# Mutating a minibinder against Serendipita thioredoxin

The target, thioredoxin from Serendipita: MITEITSADQFRQVITQDAISIVDYHAPWCGPSKAILPMFAQLSELYNRINFYKVDVDEHAQLTQEAGARVYPTFIIYRGGAKVQTISGANPEGLTTLIKSAVRQA

The starting binder, a minibinder of 79 residues: QPLIEPNDQSRATLAAFREWVKTQPLDALRRAAGPGGRGVLRRIVEHLYFSQFPDADESRVDALAPIARELLLEYLAAQ

Predicted complex (target, then binder):
């Protein structure tokens, strides 16, 4: 299940946990970002050892800027307040590989 | 403010922006052109620019965003 980030406070709580989180920096006006979202949702149901989140880049412009997400979608793995890994663009194979690697480290 | 002359990267980004505009619902375009829409337009231009030129100078996005807005207004006026 994908949880939508609705506040900066929630975002900080999520990414500072020891649990592994993946965040989709999602742009609703971006075709590629919209196209990969169903696959991200499917992966969120398959790999429940990590937590899946989505950030709307227009509703959370400051979080997006601080993350360095300038191309959409951008997926970032977080653990303990640190970025573990980043991929940008709608790359289904790259996204699957990223998630499988993260699950292995969970 | 001084106008910034386009270079090849700027021309490619604005061309991509013109194509993106054609894919959008008019109500979304009118919101982006209206008050409070400049942030969204900057993010669109930034995305289109760094999708093509990931190692380029970030400062050019700020120069391109107002130009993109003028292109959007021109498109809307023709609808």
């Amino acid at each position: 299940m994908i949880t939508e980030i609705t506040s900066a406070d929630q975002f900080r709580q999520v990414i500072t946990q020891d649990a592994i989180s993946i965040v989709d920096y999602h742009a609703p006006w971006c075709g590629p970002s919209k196209a990969i979202l169903p696959m991200f949702a499917q992966l969120s149901e398959l790999y429940n050892r990590i937590n899946f989140y989505k950030v709307d880049v227009d509703e959370h412009a400051q979080l997006t800027q601080e993350a360095g997400a300038r191309v959409y979608p951008t997926f970032i793995i977080y653990r303990g307040g640190a970025k573990v890994q980043t991929i940008s663009g709608a790359n289904p194979e790259g996204l699957t590989t990223l998630i499988k690697s993260a699950v292995r480290q969970a | 403010q001084p106008l910034i002359e386009p270079n090849d990267q700027s021309r490619a980004t604005l061309a991509a922006f013109r194509e993106w505009v054609k894919t959008q619902p008019l109500d979304a375009l009118r919101r982006a052109a209206g008050p409070g829409g400049r942030g969204v337009l900057r993010r669109i231009v930034e995305h289109l620019y760094f999708s093509q030129f990931p190692d380029a100078d970030e400062s050019r996005v700020d120069a391109l965003a107002p130009i993109a807005r003028e292109l959007l207004l021109e498109y809307l006026a023709a609808q």

The site lies mostly in target loops, which present Trp29 and Cys30, the acidic Asp58, and the stretch Arg70, Val71 and Tyr72. A strand adds Val57.

The binder meets this surface mainly with helix 3, which carries Val40, Arg43, Ile44, Glu46, His47 and Phe50. Trp20 joins from helix 1 and Glu58 from helix 4. Every structure and every effect on binding here is computed rather than measured. Each step starts from the baseline, the best design so far, and is compared with it.

## Step 1: I44V

Q: If we make I44V, do we lose predicted affinity?

A: No, we gain it, and Val44 enters the baseline. This helix 3 position rests against target Trp29 with either side chain. Valine is one carbon smaller but still nonpolar, which suits an indole ring. The unchanged contact does not explain the gain.

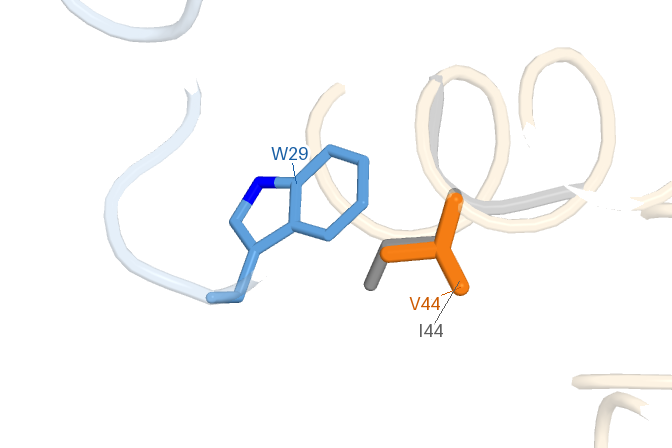
I44V beside target Trp29, with the old side chain in gray, the new one in orange and the target residue in blue. Dashes in these pictures mark polar contacts in a single prediction; the description keeps to bonds found in a majority of the models.

## Step 2: L3P, V21A and E70R

Q: Imagine a binder that differs from the baseline only by L3P, V21A and E70R. How would its predicted affinity compare?

A: It is predicted to be higher, and all three mutations are carried forward. They sit in a loop, helix 1 and helix 4 respectively, and none makes lasting contact with the target before or after. An effect on the binder's own shape is possible, but no single mutation can be credited.

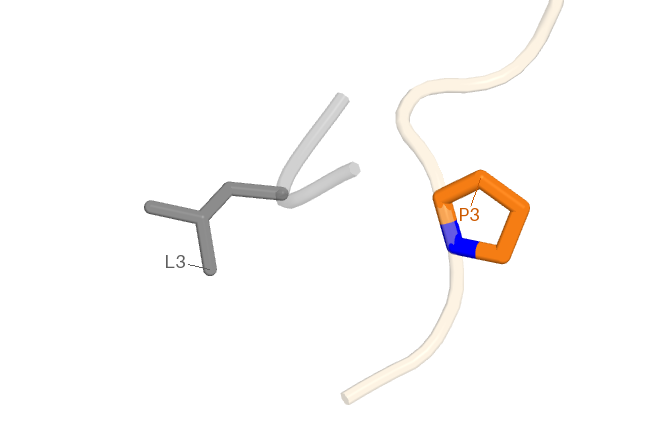
L3P, with the old binder overlaid on the new pose and no target residue near enough to draw.

## Step 3: R43Y

Q: Should R43Y be considered a predicted gain-of-binding variant?

A: No, it loses modelled binding, and the baseline stands. Binder Arg43, in helix 3, lies against target Val57 and Asp58 and forms a salt bridge with the latter. Tyrosine has no positive charge to offer that acid. The binder adopts a different pose, with Tyr43 against target Ile20, Ile77, Val84, Ala102 and Gln105, which suggests that arginine helps specify where it docks.

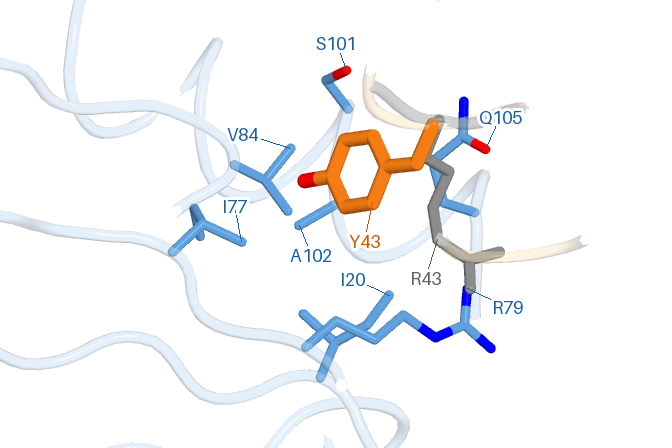
R43Y, with the old binder overlaid on the new pose, among target residues including Ile20, Ile77 and Val84.

## Step 4: R43A

Q: For predicted binding, is R43A an upgrade or a downgrade?

A: A large downgrade, so Arg43 stays. The binder can no longer be placed reliably on the target. Alanine's methyl group offers neither the reach toward target Val57 nor the charge for Asp58, and both losses may matter.

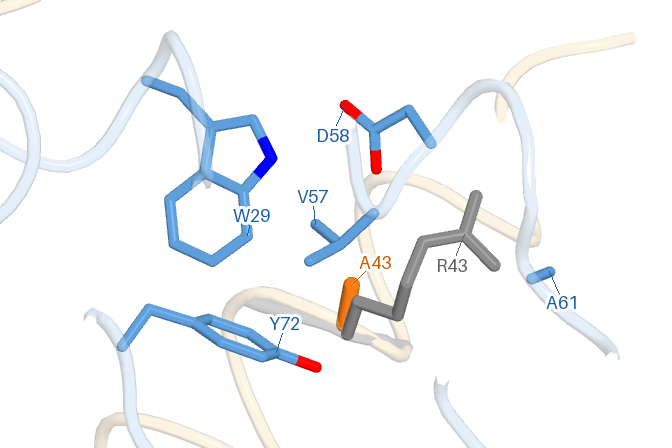
R43A overlaid on the earlier pose, near target Val57, Asp58 and Ala61.

## Step 5: W20M and V44M

Q: Could you check whether W20M with V44M gives the target a stronger predicted partner than the baseline?

A: No, a roughly equivalent one in the prediction, and neither mutation is adopted. In the baseline, binder Trp20 leans on target Trp29 and hydrogen-bonds to its backbone. Met20 keeps the contact but, lacking the indole NH, loses the bond. Met44 touches Trp29 as valine does, so the ring still has nonpolar neighbours from both helices.

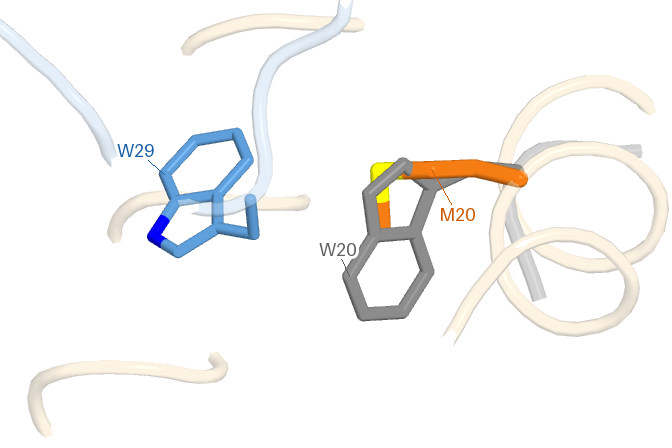
W20M beside target Trp29.

## Step 6: W20M

Q: If we make W20M alone, do we lose predicted affinity?

A: Yes, predicted affinity falls sharply, and the baseline keeps Trp20. The side chain that bonds to the backbone of target Trp29 is gone, and the docking becomes uncertain. This variant differs from step 5 only at position 44, so Met44 appears to compensate there, perhaps because its longer, flexible chain fills space around Trp29.

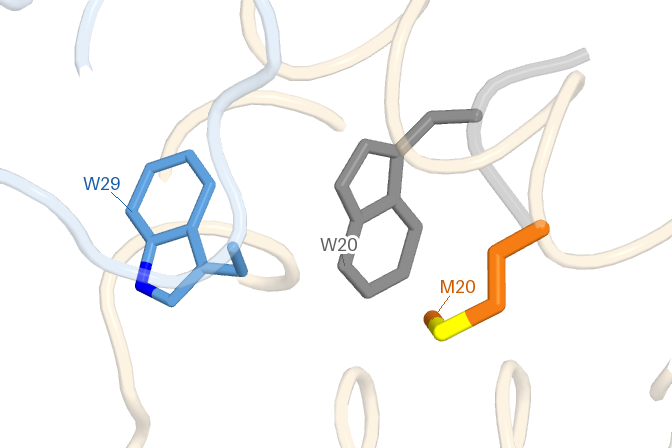
W20M overlaid on the earlier pose, next to target Trp29.

## Step 7: R43L

Q: Imagine the baseline changed only by R43L. How would its predicted affinity compare?

A: It is predicted to be much lower, and the mutation is dropped. No dependable binding position emerges. Leucine could in principle supply nonpolar contact with target Val57, but cannot form a salt bridge with Asp58. Hydrophobic bulk seems a poor substitute for arginine here.

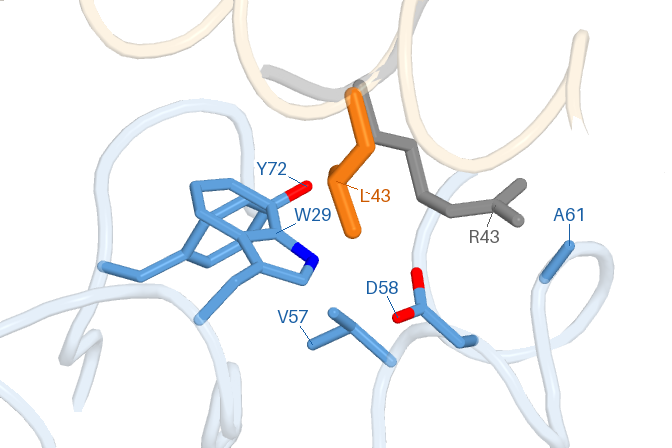
R43L overlaid on the earlier pose, near target Val57, Asp58 and Ala61.

## Step 8: R43K, E46A and P54I

Q: Should the combination of R43K, E46A and P54I count as a predicted gain of binding?

A: No, modelled binding drops heavily, and the baseline is unchanged. The binder's placement is unresolved. Lys43 keeps a positive charge for target Asp58, but lacks arginine's broad guanidinium group. Ala46 removes the helix 3 acid lying against target Arg70, and Ile54 replaces a rigid loop proline that grazes that same residue. Since they come together, we cannot tell whether lysine alone would serve.

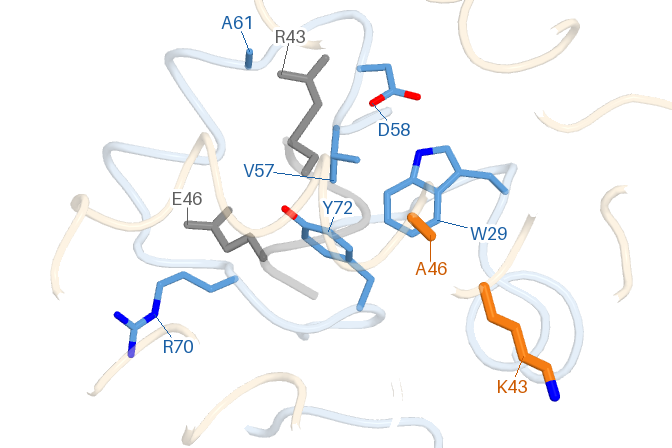
R43K and E46A overlaid on the earlier pose, with target residues including Val57, Asp58 and Arg70.

## Step 9: W20M, V40H and H47M

Q: For predicted binding, is the variant with W20M, V40H and H47M an upgrade or a downgrade?

A: A steep downgrade, and none is kept. No trustworthy complex results. In the baseline, binder His47 nestles among target Trp29, Cys30, Val71 and Tyr72 and hydrogen-bonds to the Tyr72 backbone, a bond methionine is unlikely to replace. His40 puts a larger, polar ring where valine meets target Asp58. W20M is already very costly alone, so the effects of the other two remain unknown.

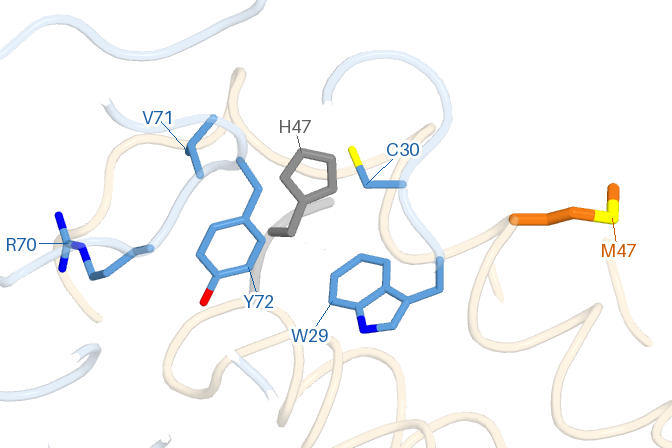
H47M overlaid on the earlier pose, among target Trp29, Cys30, Arg70, Val71 and Tyr72.

## Step 10: V44T and E46G

Q: Do V44T and E46G give the target a stronger predicted partner than the baseline?

A: No, one predicted to be much weaker, and both are set aside. Thr44 still meets target Trp29, but with a hydroxyl replacing a methyl. Gly46 only brushes target Arg70, and glycine tends to loosen helices. Elsewhere, the backbone of binder Pro54 gains a hydrogen bond to Arg70, while Trp20 loses its packing against target Trp29 and His47 its contact with target Val71. The interface seems to shift, though either mutation could be responsible.

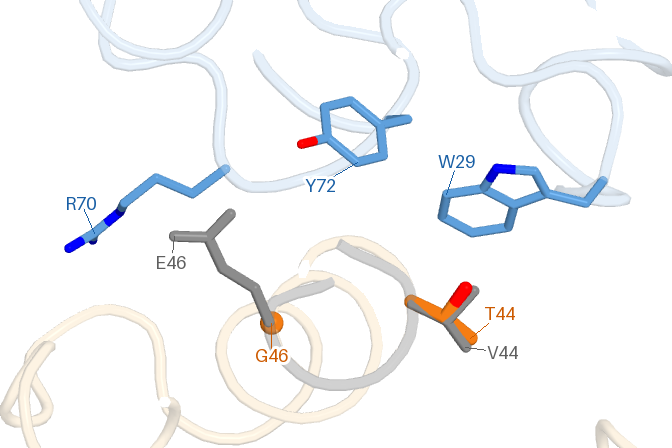
V44T and E46G with target Trp29, Arg70 and Tyr72.

## Step 11: Q24M, V44I and S59A

Q: If we make Q24M, V44I and S59A, do we lose predicted affinity?

A: Yes, predicted affinity falls, and the baseline holds. Gln24, in a binder loop, hydrogen-bonds to the backbone of target Trp29, whereas Met24 merely rests against that residue. Ile44 keeps its Trp29 contact but reverses the favorable change of step 1. Position 59, in helix 4, has no persistent target contact either way. The lost bond and the reversal are both plausible causes.

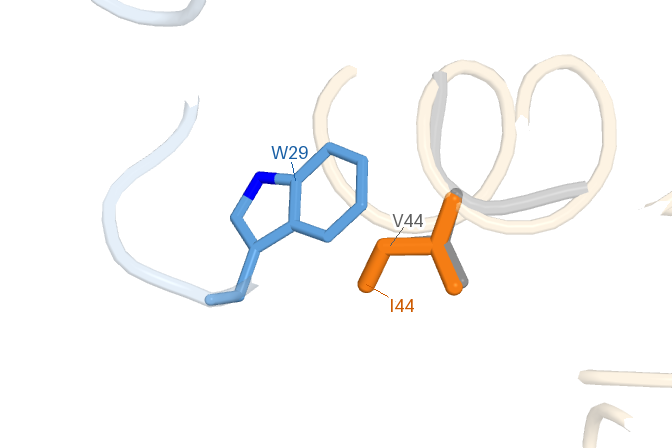
V44I beside target Trp29.

## Step 12: V44H

Q: Picture a binder that differs from the baseline only by V44H. How would its predicted affinity compare?

A: It is computed to be far lower, so Val44 remains. The prediction cannot settle on a bound arrangement. Histidine brings a rigid, polar ring to the spot where valine meets target Trp29. Because methionine is tolerated in step 5, shape or polarity is a likelier problem than size alone.

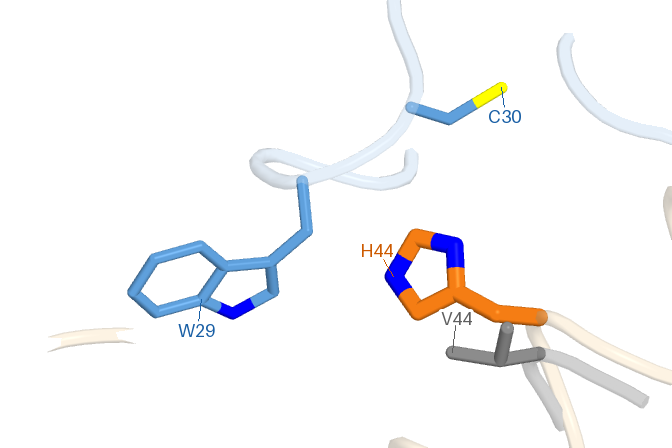
V44H with target Trp29 and Cys30.

## Step 13: F50L and S51T

Q: Should F50L with S51T be considered a predicted gain-of-binding variant?

A: Yes, it gains modelled binding, and both helix 3 mutations join the baseline. Leu50 lies against target Arg70 as phenylalanine does, and Thr51, like serine, only skims target Val71. The new contacts are elsewhere: binder Glu46 forms a salt bridge with Arg70, and Gln24 adds packing against target Trp29. The smaller leucine may let Arg70 settle toward Glu46, but neither mutation is tested alone.

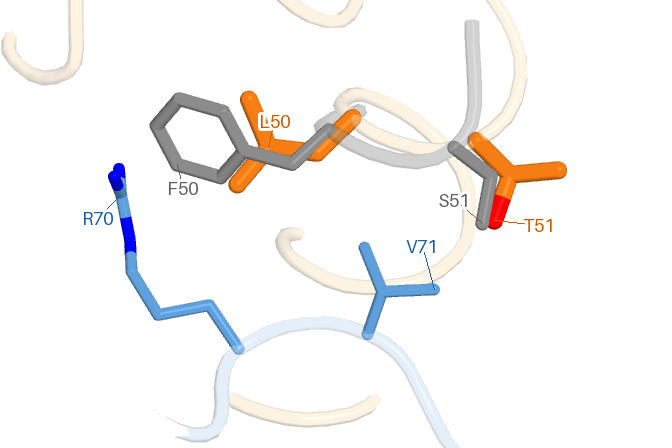
F50L and S51T with target Arg70 and Val71.

## Step 14: V40R, R43L and H47W

Q: For predicted binding, do V40R, R43L and H47W amount to an upgrade or a downgrade?

A: A major downgrade, and all are discarded. Where the binder sits becomes unclear. Leu43 removes the salt bridge to target Asp58, and an arginine at position 40, beside that acid, does not rescue this combination. Trp47 may be too bulky for histidine's niche between target Trp29 and Tyr72, although R43L alone is enough for a large loss in step 7.

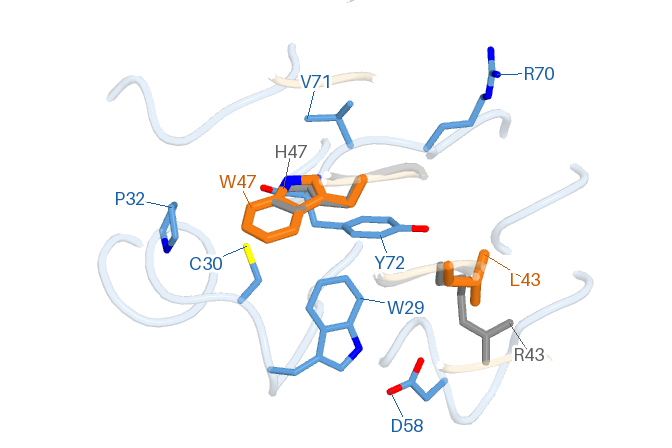
H47W and R43L overlaid on the earlier pose, with target residues including Trp29, Asp58 and Tyr72.

## Step 15: L50F, T51K and E58K

Q: Could you check whether L50F, T51K and E58K give the target a stronger predicted partner?

A: No, a far weaker one by prediction, and the baseline stays. No convincing docking is found. Binder Glu58 lies against target Arg70 and forms a salt bridge with it, so lysine would swap attraction for repulsion. Lys51 adds another positive charge nearby, at target Val71, and Phe50 undoes part of step 13. Charge mismatch is a reasonable explanation, though it is not isolated.

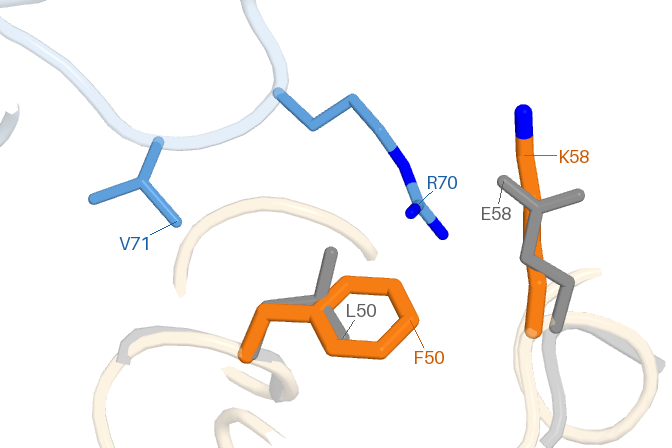
L50F and E58K overlaid on the earlier pose, beside target Arg70 and Val71.

## Step 16: V44D

Q: If we make V44D, do we lose predicted affinity?

A: Yes, predicted affinity falls a long way, and Val44 is retained. The variant has no well-defined position on the target. Pressing aspartate against target Trp29 would strip water from a charged group, which probably costs far more than burying valine.

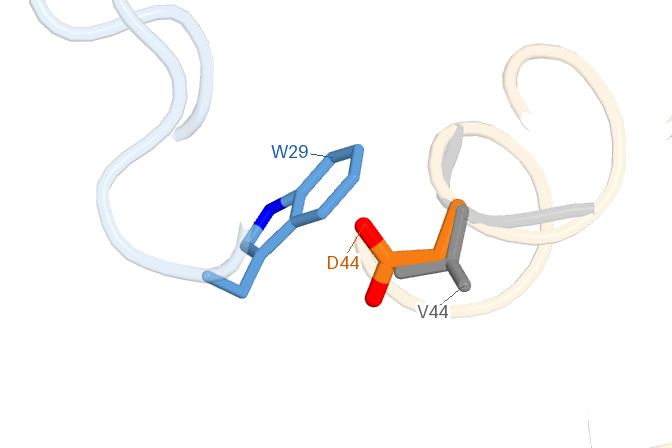
V44D overlaid on the earlier pose, next to target Trp29.

## Step 17: P6L

Q: Imagine the baseline altered only by P6L. How would its predicted affinity compare?

A: Predicted affinity is roughly unchanged, and Pro6 stays. Neither proline nor leucine at this helix 1 position engages the target consistently, which fits the neutral result.

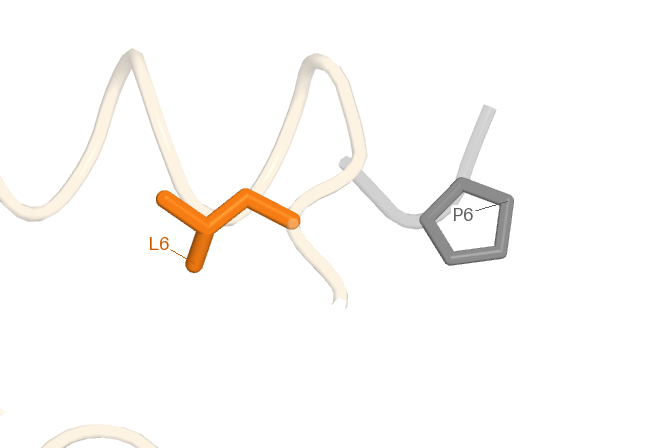
P6L, with the old binder overlaid on the new pose and no target residue near enough to draw.

## The design with L3P, V21A, I44V, F50L, S51T and E70R

The best design overall is the baseline from step 13: QPPIEPNDQSRATLAAFREWAKTQPLDALRRAAGPGGRGVLRRVVEHLYLTQFPDADESRVDALAPIARRLLLEYLAAQ

Its predicted binding is far better than that of the starting design, and its interface is modelled with confidence.

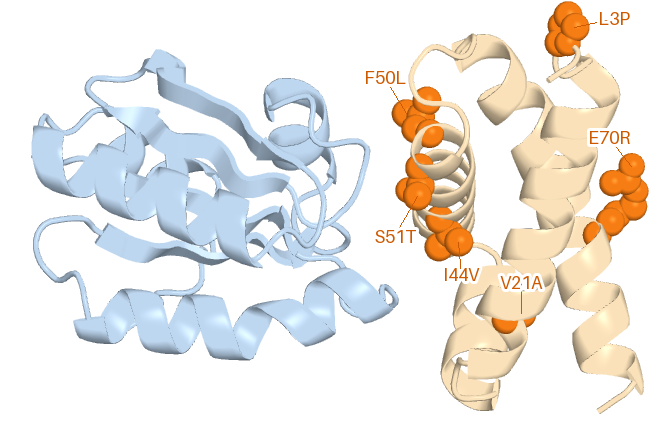
The whole final complex, with the target in pale blue, the binder in pale orange and the side chains that differ from the start as orange spheres.

## What this target wants from a binder

Around target Trp29, the predictions favor nonpolar contact combined with hydrogen bonds to the backbone. Binder Trp20 and Gln24 supply both, and Val44 adds packing. At position 44, valine does better than isoleucine, while histidine and aspartate are best avoided. Methionine at position 20 is tolerated only alongside Met44 among the variants tried.

At target Val57 and Asp58, they favor the long, positive Arg43, with Val40 also touching the acid. Tyrosine, alanine and leucine at position 43 each lower predicted binding.

Between target Trp29, Cys30, Val71 and Tyr72, every favored design keeps His47, a compact ring that bonds to the Tyr72 backbone. Its importance is inferred from these contacts, since it is never mutated alone.

Around target Arg70, the predictions favor the acids Glu46 and Glu58, together with the pair Leu50 and Thr51. Every combination that removes either acid fares much worse, so the cautious choice is to keep both and avoid adding positive charge nearby.